# Shaping a minibinder against a septum formation family protein

The starting design is an 82-residue minibinder aimed at a Streptomyces septum formation family protein. Every structure and binding effect here comes from prediction, with no laboratory test behind it.

Target: MFALFLGAPGTGQAFAAADTDDIEVGDCFNTGAEIKAEAPAPLSVDIVPCEEPHQSEVFAVVTLPGGPYPGETKVIATADEKCRGRELFDYIGADPELPDTMRGYYYYPRPDNWADGDREISCFLADSAGPSTGSVRAATS

Starting design: QAASEIGGESIYDLYIDAAEAYYGEKAEEDNEEARELYKALKELIRRYRNGEISKAEFKEEFKRLIAEFVEALERARRAREQ

Here is the predicted structure of the unmutated complex.
Amino acid sequence: MFALFLGAPGTGQAFAAADTDDIEVGDCFNTGAEIKAEAPAPLSVDIVPCEEPHQSEVFAVVTLPGGPYPGETKVIATADEKCRGRELFDYIGADPELPDTMRGYYYYPRPDNWADGDREISCFLADSAGPSTGSVRAATS
Amino acid sequence: QAASEIGGESIYDLYIDAAEAYYGEKAEEDNEEARELYKALKELIRRYRNGEISKAEFKEEFKRLIAEFVEALERARRAREQ
Repeated sequence: MFALFLGAPGTGQAFAAADTDDIEVGDCFNTGAEIKAEAPAPLSVDIVPCEEPHQSEVFAVVTLPGGPYPGETKVIATADEKCRGRELFDYIGADPELPDTMRGYYYYPRPDNWADGDREISCFLADSAGPSTGSVRAATS
Repeated sequence: QAASEIGGESIYDLYIDAAEAYYGEKAEEDNEEARELYKALKELIRRYRNGEISKAEFKEEFKRLIAEFVEALERARRAREQ
């Protein structure tokens, strides 16, 4: 790619790192660290092809309405509700093969993220037993 | 940003919640057969979560109901094309 390394847009940069608030439905990604509840999210994630080993796979992204920060408790409640909606079924379909160690997670904005304009909740799957290969996304979706 | 875990007892329980939401929305799309199947789905989920049937029994019946849902929605689609 062009420059570098790092300055090259697109394939090099997009596959090497993306801002955490820019992940999209269908993205598979790694963070370099274990996914942990109630921990700071990394500033960026490494997006990779889903056929390569990955920690996480995004099944939904929800944008919260603008305005004052609703409060962390309310943001968490909204995220939990939205990530338990139909979107997971839309994504994986009627006959999934999910290991029992698979868990659902979300990233959500804290007050400082909100102040910077972040309004996104990203819902993703990650297997506590280790990286996955292949997408769980339904072929007919 | 910060991370949190989606609530629930297991990934399969999360999937069941999502399926119930999905087929609830499909049942609202003015298909009488789909509405009856949705009632059956809710009852099946209730029985499973109350321990009245095993996970294996639930999986078998769930697959059957989903197949009936697919057929019912397809029949409704064909009828609209006439």

The binder opens with a short strand paired with target Y106 and Y108. Its first helix lies along target R84, R86 and F89, forming salt bridges to the arginines through binder D17 and E25. From the third helix, binder K63 reaches target D95.

Each mutant is built on the incumbent, the best design so far, and compared with it. Mutated positions are always the binder's. Mutations arrive together, so each outcome belongs to the whole set.

## 1. Positions 6, 62 and 66

We change I to V at position 6, F to Y at 62 and I to V at 66. I6 nestles among target F59, C83, R84 and G104 to Y106; F62 has no regular partner; I66 grazes target A94. Does predicted binding get worse or better?

Result: Most likely neither, so the incumbent stays. V6 loses target F59 and C83 but keeps its backbone bond to G104, which may suffice. Y62 only brushes the target, and V66 falls short.

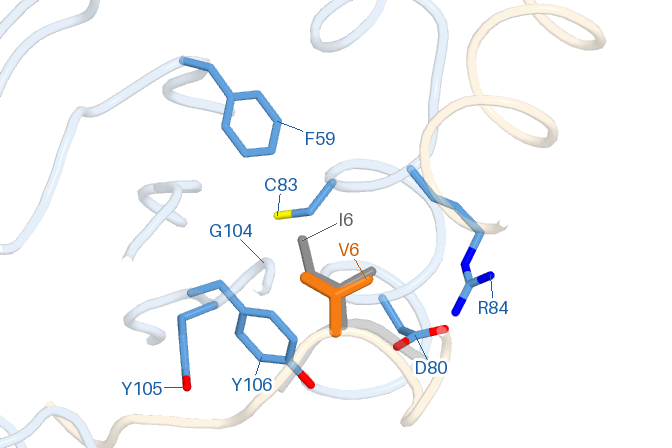
I to V at position 6 near target F59, C83 and G104, with the old side chain gray, the new orange and target residues blue. Each close-up shows one of several predicted models, with close polar atoms joined by dashes; some don't hold up in repeat predictions, and the text doesn't count them.

## 2. Positions 1, 2 and 19

Take Q to K at position 1 and A to W at both 2 and 19. Q1 hydrogen-bonds to target D118, A2 meets Y108 and R110, and A19 meets F89. What is the expected affinity change?

Result: A decrease. K1 gains salt bridges to target D21 and D118, and W2 reaches E38 to P40, but binder L14 leaves target R84 and L88. The added bulk may unsettle the helix.

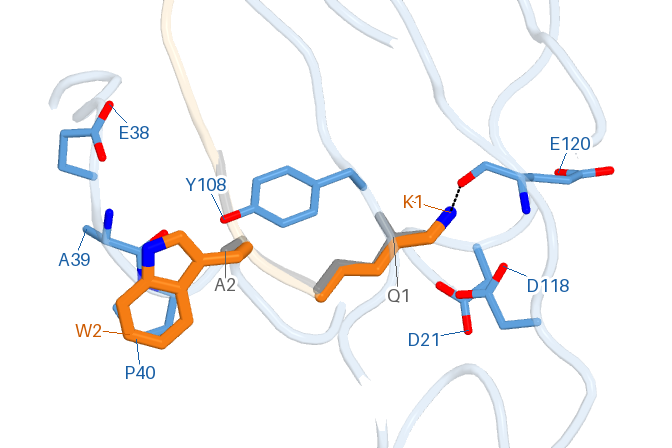
Q to K at position 1 and A to W at 2, with target D21, P40 and D118.

## 3. Positions 2, 23 and 62

Now try A to V at position 2, Y to L at 23 and F to A at 62. A2 lies against target Y108 and R110, Y23 against F89, and F62 has no lasting target contact. Is binding predicted to improve?

Result: No, it falls. V2 adds target E38, but L23 loses F89. Removing the ring at 62 might also loosen the binder's own fold.

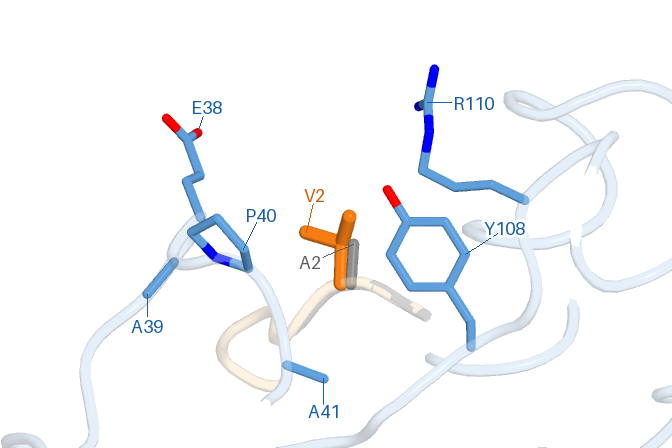
A to V at position 2, with target E38, Y108 and R110.

## 4. Positions 7, 18 and 23

Consider G to K at position 7, A to K at 18 and Y to D at 23. G7's backbone bonds to target D80 and R84, A18 touches L88 and F89, and Y23 also touches F89. Would you keep this mutant or drop it?

Result: Drop it; predicted binding suffers badly. No reliable placement emerges, so we can only infer that charges suit this greasy patch poorly.

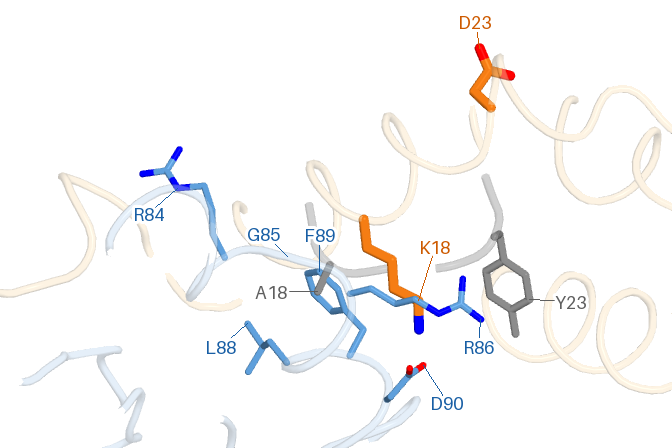
A to K at position 18 and Y to D at 23, with target L88 and F89.

## 5. Positions 5 and 15

Next come E to P at position 5 and Y to F at 15. E5 touches target Y105. Y15 sits among target F89, I92 and P96, bonding to the G93 and A94 backbone. Is modelled binding worse or better?

Result: Better, most likely, and both mutations enter the incumbent. P5 adds target A37 and may stiffen the strand. F15 gives up the hydrogen bonds but rests against A94, suggesting a pocket content with a nonpolar ring.

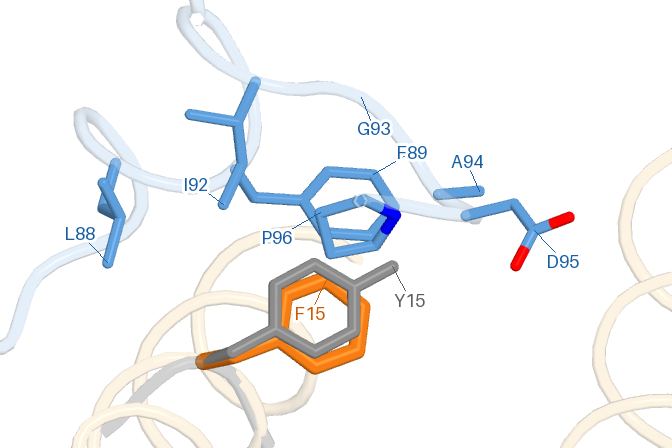
Y to F at position 15, with target F89, I92, A94 and P96.

## 6. Positions 6, 10 and 23

We make I to L at position 6, S to T at 10 and Y to F at 23. I6 contacts target F59, C83 and G104 to Y106; S10 skims R103; Y23 meets F89. What affinity change is expected?

Result: An increase, and all three carry forward. L6 trades target F59 and Y105 for D80, perhaps fitting more comfortably. T10 and F23 keep the same partners, while binder Y22 gains target D90.

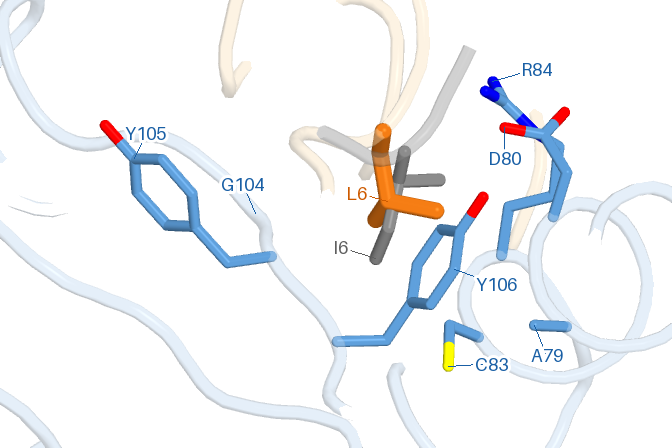
I to L at position 6, with target D80, C83 and Y106.

## 7. Positions 3, 7 and 17

Try A to G at position 3, G to S at 7 and D to N at 17. A3 touches target Y107 and bonds to the E38 and A39 backbone, G7 bonds to D80, and D17 pairs with R84. Does this enhance predicted binding?

Result: No, it reduces it. S7 bonds to target R84, but G3 makes only glancing contact and neutral N17 forfeits the salt bridge. Either loss could matter.

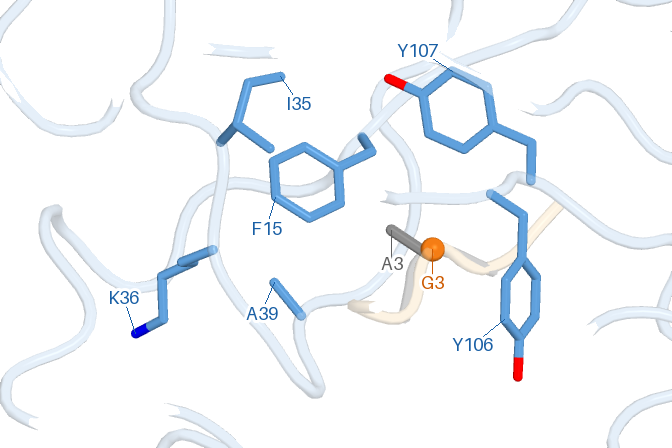
A to G at position 3, with target A39, Y106 and Y107.

## 8. Positions 6 and 17

Take L to A at position 6 and D to R at 17. L6 sits among target D80, C83, G104 and Y106, and D17 pairs with R84. Keep or drop?

Result: Drop it; modelled binding suffers greatly. A6 hardly reaches the target, the opening strand slips to different partners, and R17 faces the like charge of target R84. Lost anchoring and repulsion probably combine.

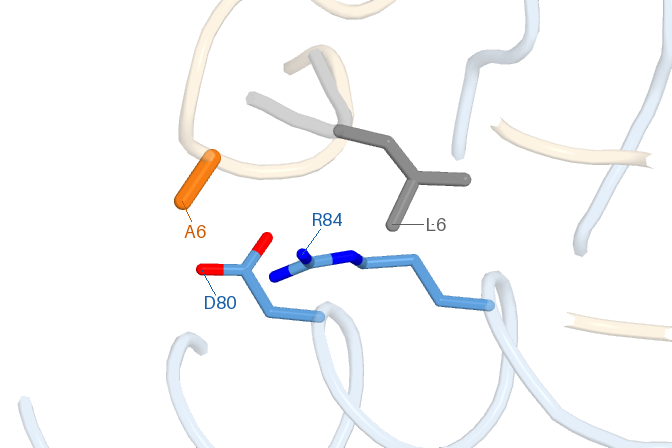
L to A at position 6 near target D80 and R84, with the old binder overlaid on the new pose.

## 9. Positions 6, 14 and 66

Now take L to R at position 6, L to P at 14 and I to A at 66. L6 occupies its pocket by target C83, L14 touches R84, and I66 touches A94. Does predicted binding get worse or better?

Result: Much worse, most likely. The binder docks differently, with R6 over by target D21 and D118, and A66 loses contact. The pocket probably disfavors arginine, and proline may disrupt the helix.

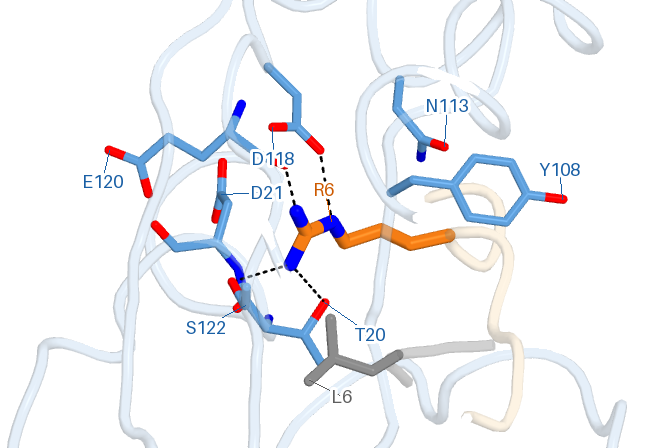
L to R at position 6 near target D21 and D118, with the old binder overlaid on the new pose.

## 10. Positions 15, 21 and 66

This mutant has F to Y at position 15, A to K at 21 and I to V at 66. F15 sits among target F89, I92, A94 and P96; A21 touches G85; I66 touches A94. What is the expected affinity change?

Result: A decrease. Y15 regains its bonds to the target backbone, and V66 retains A94. K21 reaches target R84 and R86, while binder D17 loses its salt bridge. An extra positive charge may be unwelcome here.

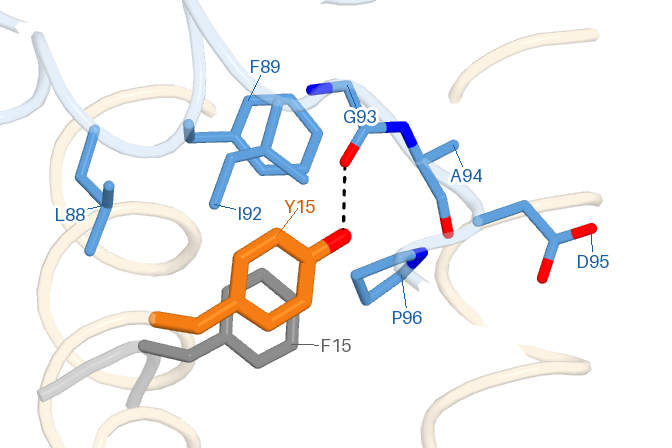
F to Y at position 15, with target F89, G93 and A94.

## 11. Positions 3 and 15

Consider A to R at position 3 and F to L at 15. A3 contacts target E38, A39 and Y107, and F15 fills the pocket beside F89. Is binding predicted to strengthen?

Result: No, it weakens sharply. R3 loses all those partners and lies against target Y106 and Y108, while L15 loses A94. Arginine may fit badly, and leucine may underfill its pocket.

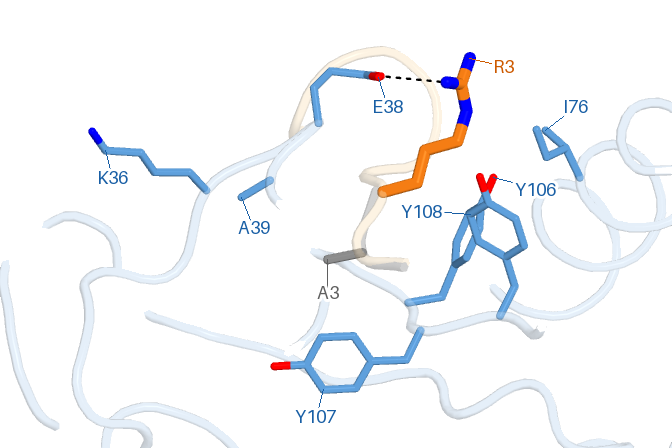
A to R at position 3, with target E38, A39 and Y106 to Y108.

## 12. Positions 2 and 15

We change A to Y at position 2 and F to W at 15. A2 meets target Y108 and R110, and F15 lies between F89 and P96. Would you keep it?

Result: Drop it; predicted binding suffers heavily. Both rings retain the old partners, Y2 adding target P40 and W15 a bond to G93. The contacts do not explain so large a fall, though crowding is possible.

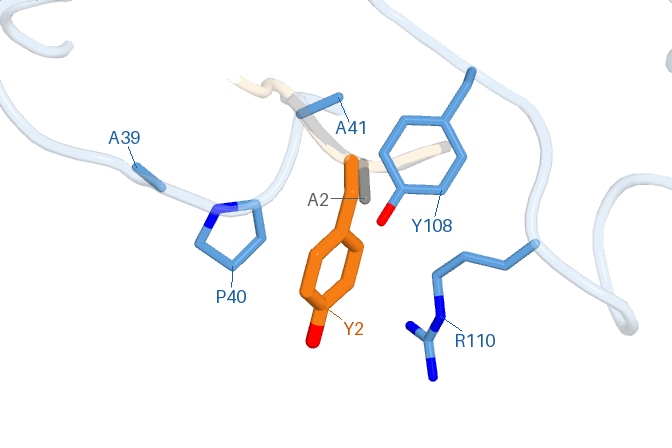
A to Y at position 2, with target P40, Y108 and R110.

## 13. Positions 18, 22 and 26

Try A to S at position 18, Y to L at 22 and K to D at 26. A18 contacts target R84, L88 and F89; Y22 covers R86, F89 and D90; K26 lies near the like-charged R86. Worse or better, by prediction?

Result: Worse, most likely. D26 removes the repulsion but finds no partner. S18 loses target L88 and the backbone bond to R84, and L22 loses D90, which probably outweighs the relief.

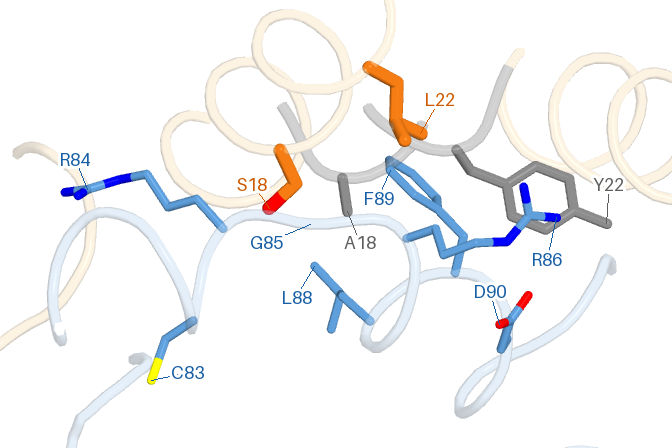
A to S at position 18 and Y to L at 22, with target R84, L88, F89 and D90.

## 14. Positions 1 and 21

Next are Q to K at position 1 and A to Q at 21. Q1 contacts target D21, A41, Y108, N113 and D118, and A21 touches G85. What affinity change do you expect?

Result: A large predicted decrease. K1 again forms salt bridges with target D21 and D118, and Q21 bonds to the R86 backbone. These seemingly favorable contacts leave the loss unexplained.

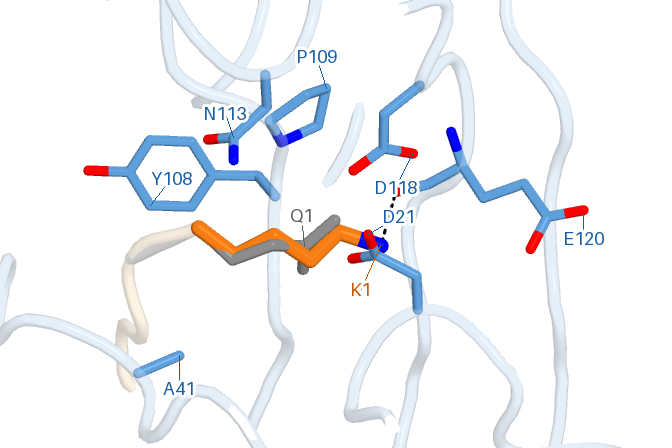
Q to K at position 1, with target D21, D118 and E120.

## 15. Positions 6, 14 and 18

Take L to T at position 6, L to Y at 14 and A to L at 18. L6 sits by target C83, L14 by R84, and A18 against L88 and F89. Does this enhance modelled binding?

Result: No, it reduces it severely, leaving no trustworthy bound arrangement. Larger side chains may push the helix away, and threonine may be too polar for its pocket.

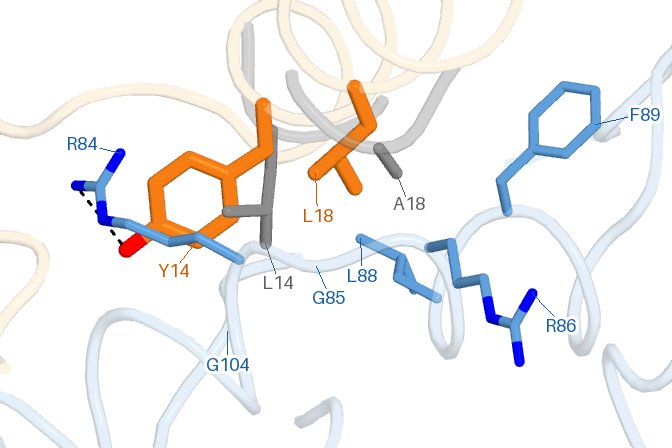
A to L at position 18 and L to Y at 14, with target R84, L88 and F89.

## 16. Positions 1, 3 and 6

Now try Q to N at position 1, A to I at 3 and L to V at 6. Q1 bonds to target A41, N113 and D118; A3 contacts E38, A39 and Y107; L6 sits by C83. Keep or drop?

Result: Either way; predicted binding hardly shifts, and the incumbent stays. N1 keeps target N113 and D118, and V6 holds the pocket. I3 loses its backbone bonds but touches target Y105, Y107 and F124, possibly compensating.

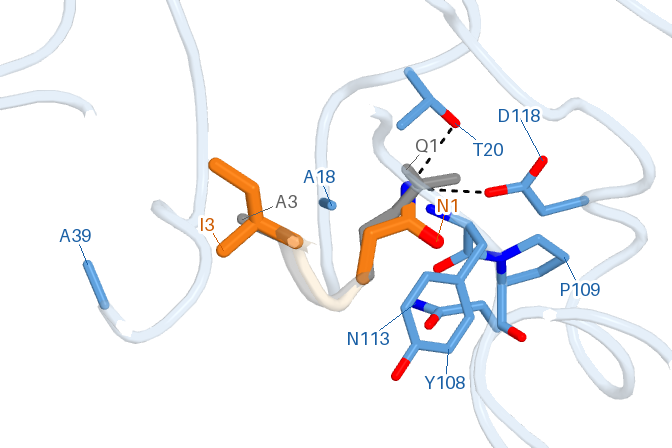
Q to N at position 1 and A to I at 3, with target T20, A39 and D118.

## 17. Positions 4, 14 and 17

Consider S to A at position 4, L to P at 14 and D to E at 17. S4 pairs with target Y106, while L14 and D17 contact R84. Does predicted binding get worse or better?

Result: Far worse, most likely. All three keep their partners, salt bridge included, but binder F15 loses target A94 and binder A21 loses G85. Proline distorting the helix is a plausible cause.

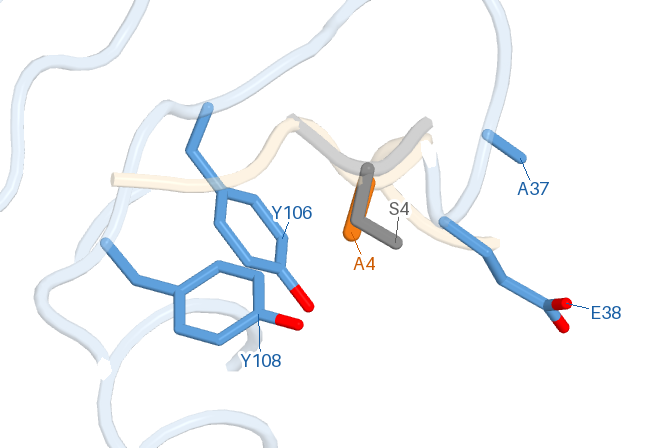
S to A at position 4, with target Y106 and Y108.

## 18. Positions 15, 17 and 66

We make F to I at position 15, D to N at 17 and I to G at 66. F15 fills the pocket by target F89, D17 pairs with R84, and I66 touches A94. What is the expected affinity change?

Result: A decrease. I15 touches only target I92 and L98, N17 loses the salt bridge, and G66 scarcely meets A94. Both packing and charge pairing appear to suffer.

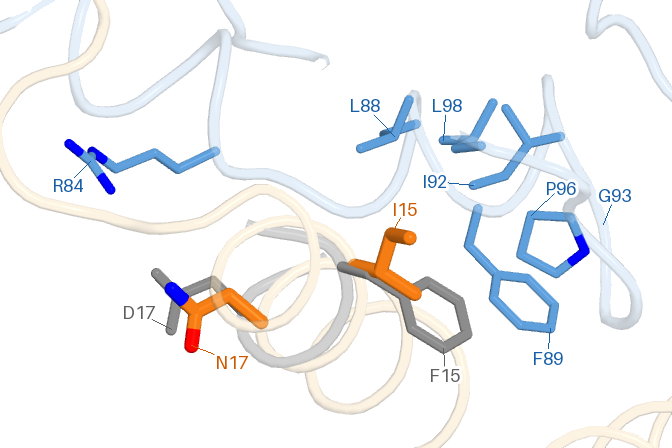
F to I at position 15 and D to N at 17, with target R84, F89, I92 and L98.

## 19. Positions 4, 11 and 66

Take S to G at position 4, I to A at 11 and I to F at 66. S4 pairs with target Y106; I11 touches L98, D100 and M102; I66 touches A94. Is binding predicted to improve?

Result: Yes, and this mutant becomes the incumbent. G4 keeps its backbone bond, and A11 gains one to target M102. F66 and binder F62 both meet target F89 and A94, while binder K55 pairs with target D100. The smaller residue at 11 may let the helices settle closer.

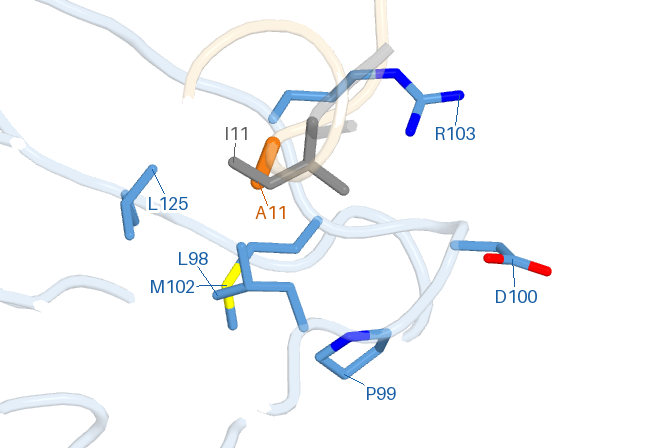
I to A at position 11, with target L98, D100 and M102.

## What this target wants

The best design comes from mutant 19 and is predicted to bind far better than the start, with a confidently modelled interface. It carries G4, P5, L6, T10, A11, F15, F23 and F66.

Final design: QAAGPLGGETAYDLFIDAAEAYFGEKAEEDNEEARELYKALKELIRRYRNGEISKAEFKEEFKRLFAEFVEALERARRAREQ

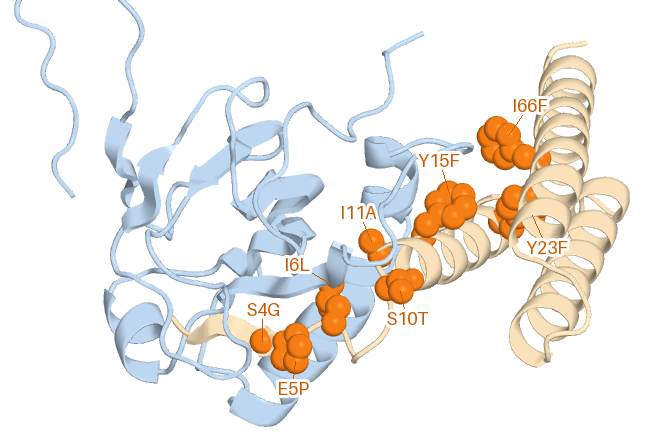
The final complex, with the target pale blue, the binder pale orange and side chains changed from the start as orange spheres.

Although no mutation is tested alone, the predictions favor an opening strand paired with target Y106 and Y108, with alanine at binder position 2 and an aliphatic side chain, leucine or a close relative, at 6. In the first helix they favor alanine at 11, 18 and 21, phenylalanine at 15, and acids at 17 and 25 facing target R84 and R86. Binder Y22, F62 and F66 complete an aromatic cover around target F89.

They disfavor proline at binder position 14, bulk at 2 or 18, alanine or polar residues at 6, lysine at 1, and removing the negative charge at 17. Extra contacts alone do not reliably improve predicted binding.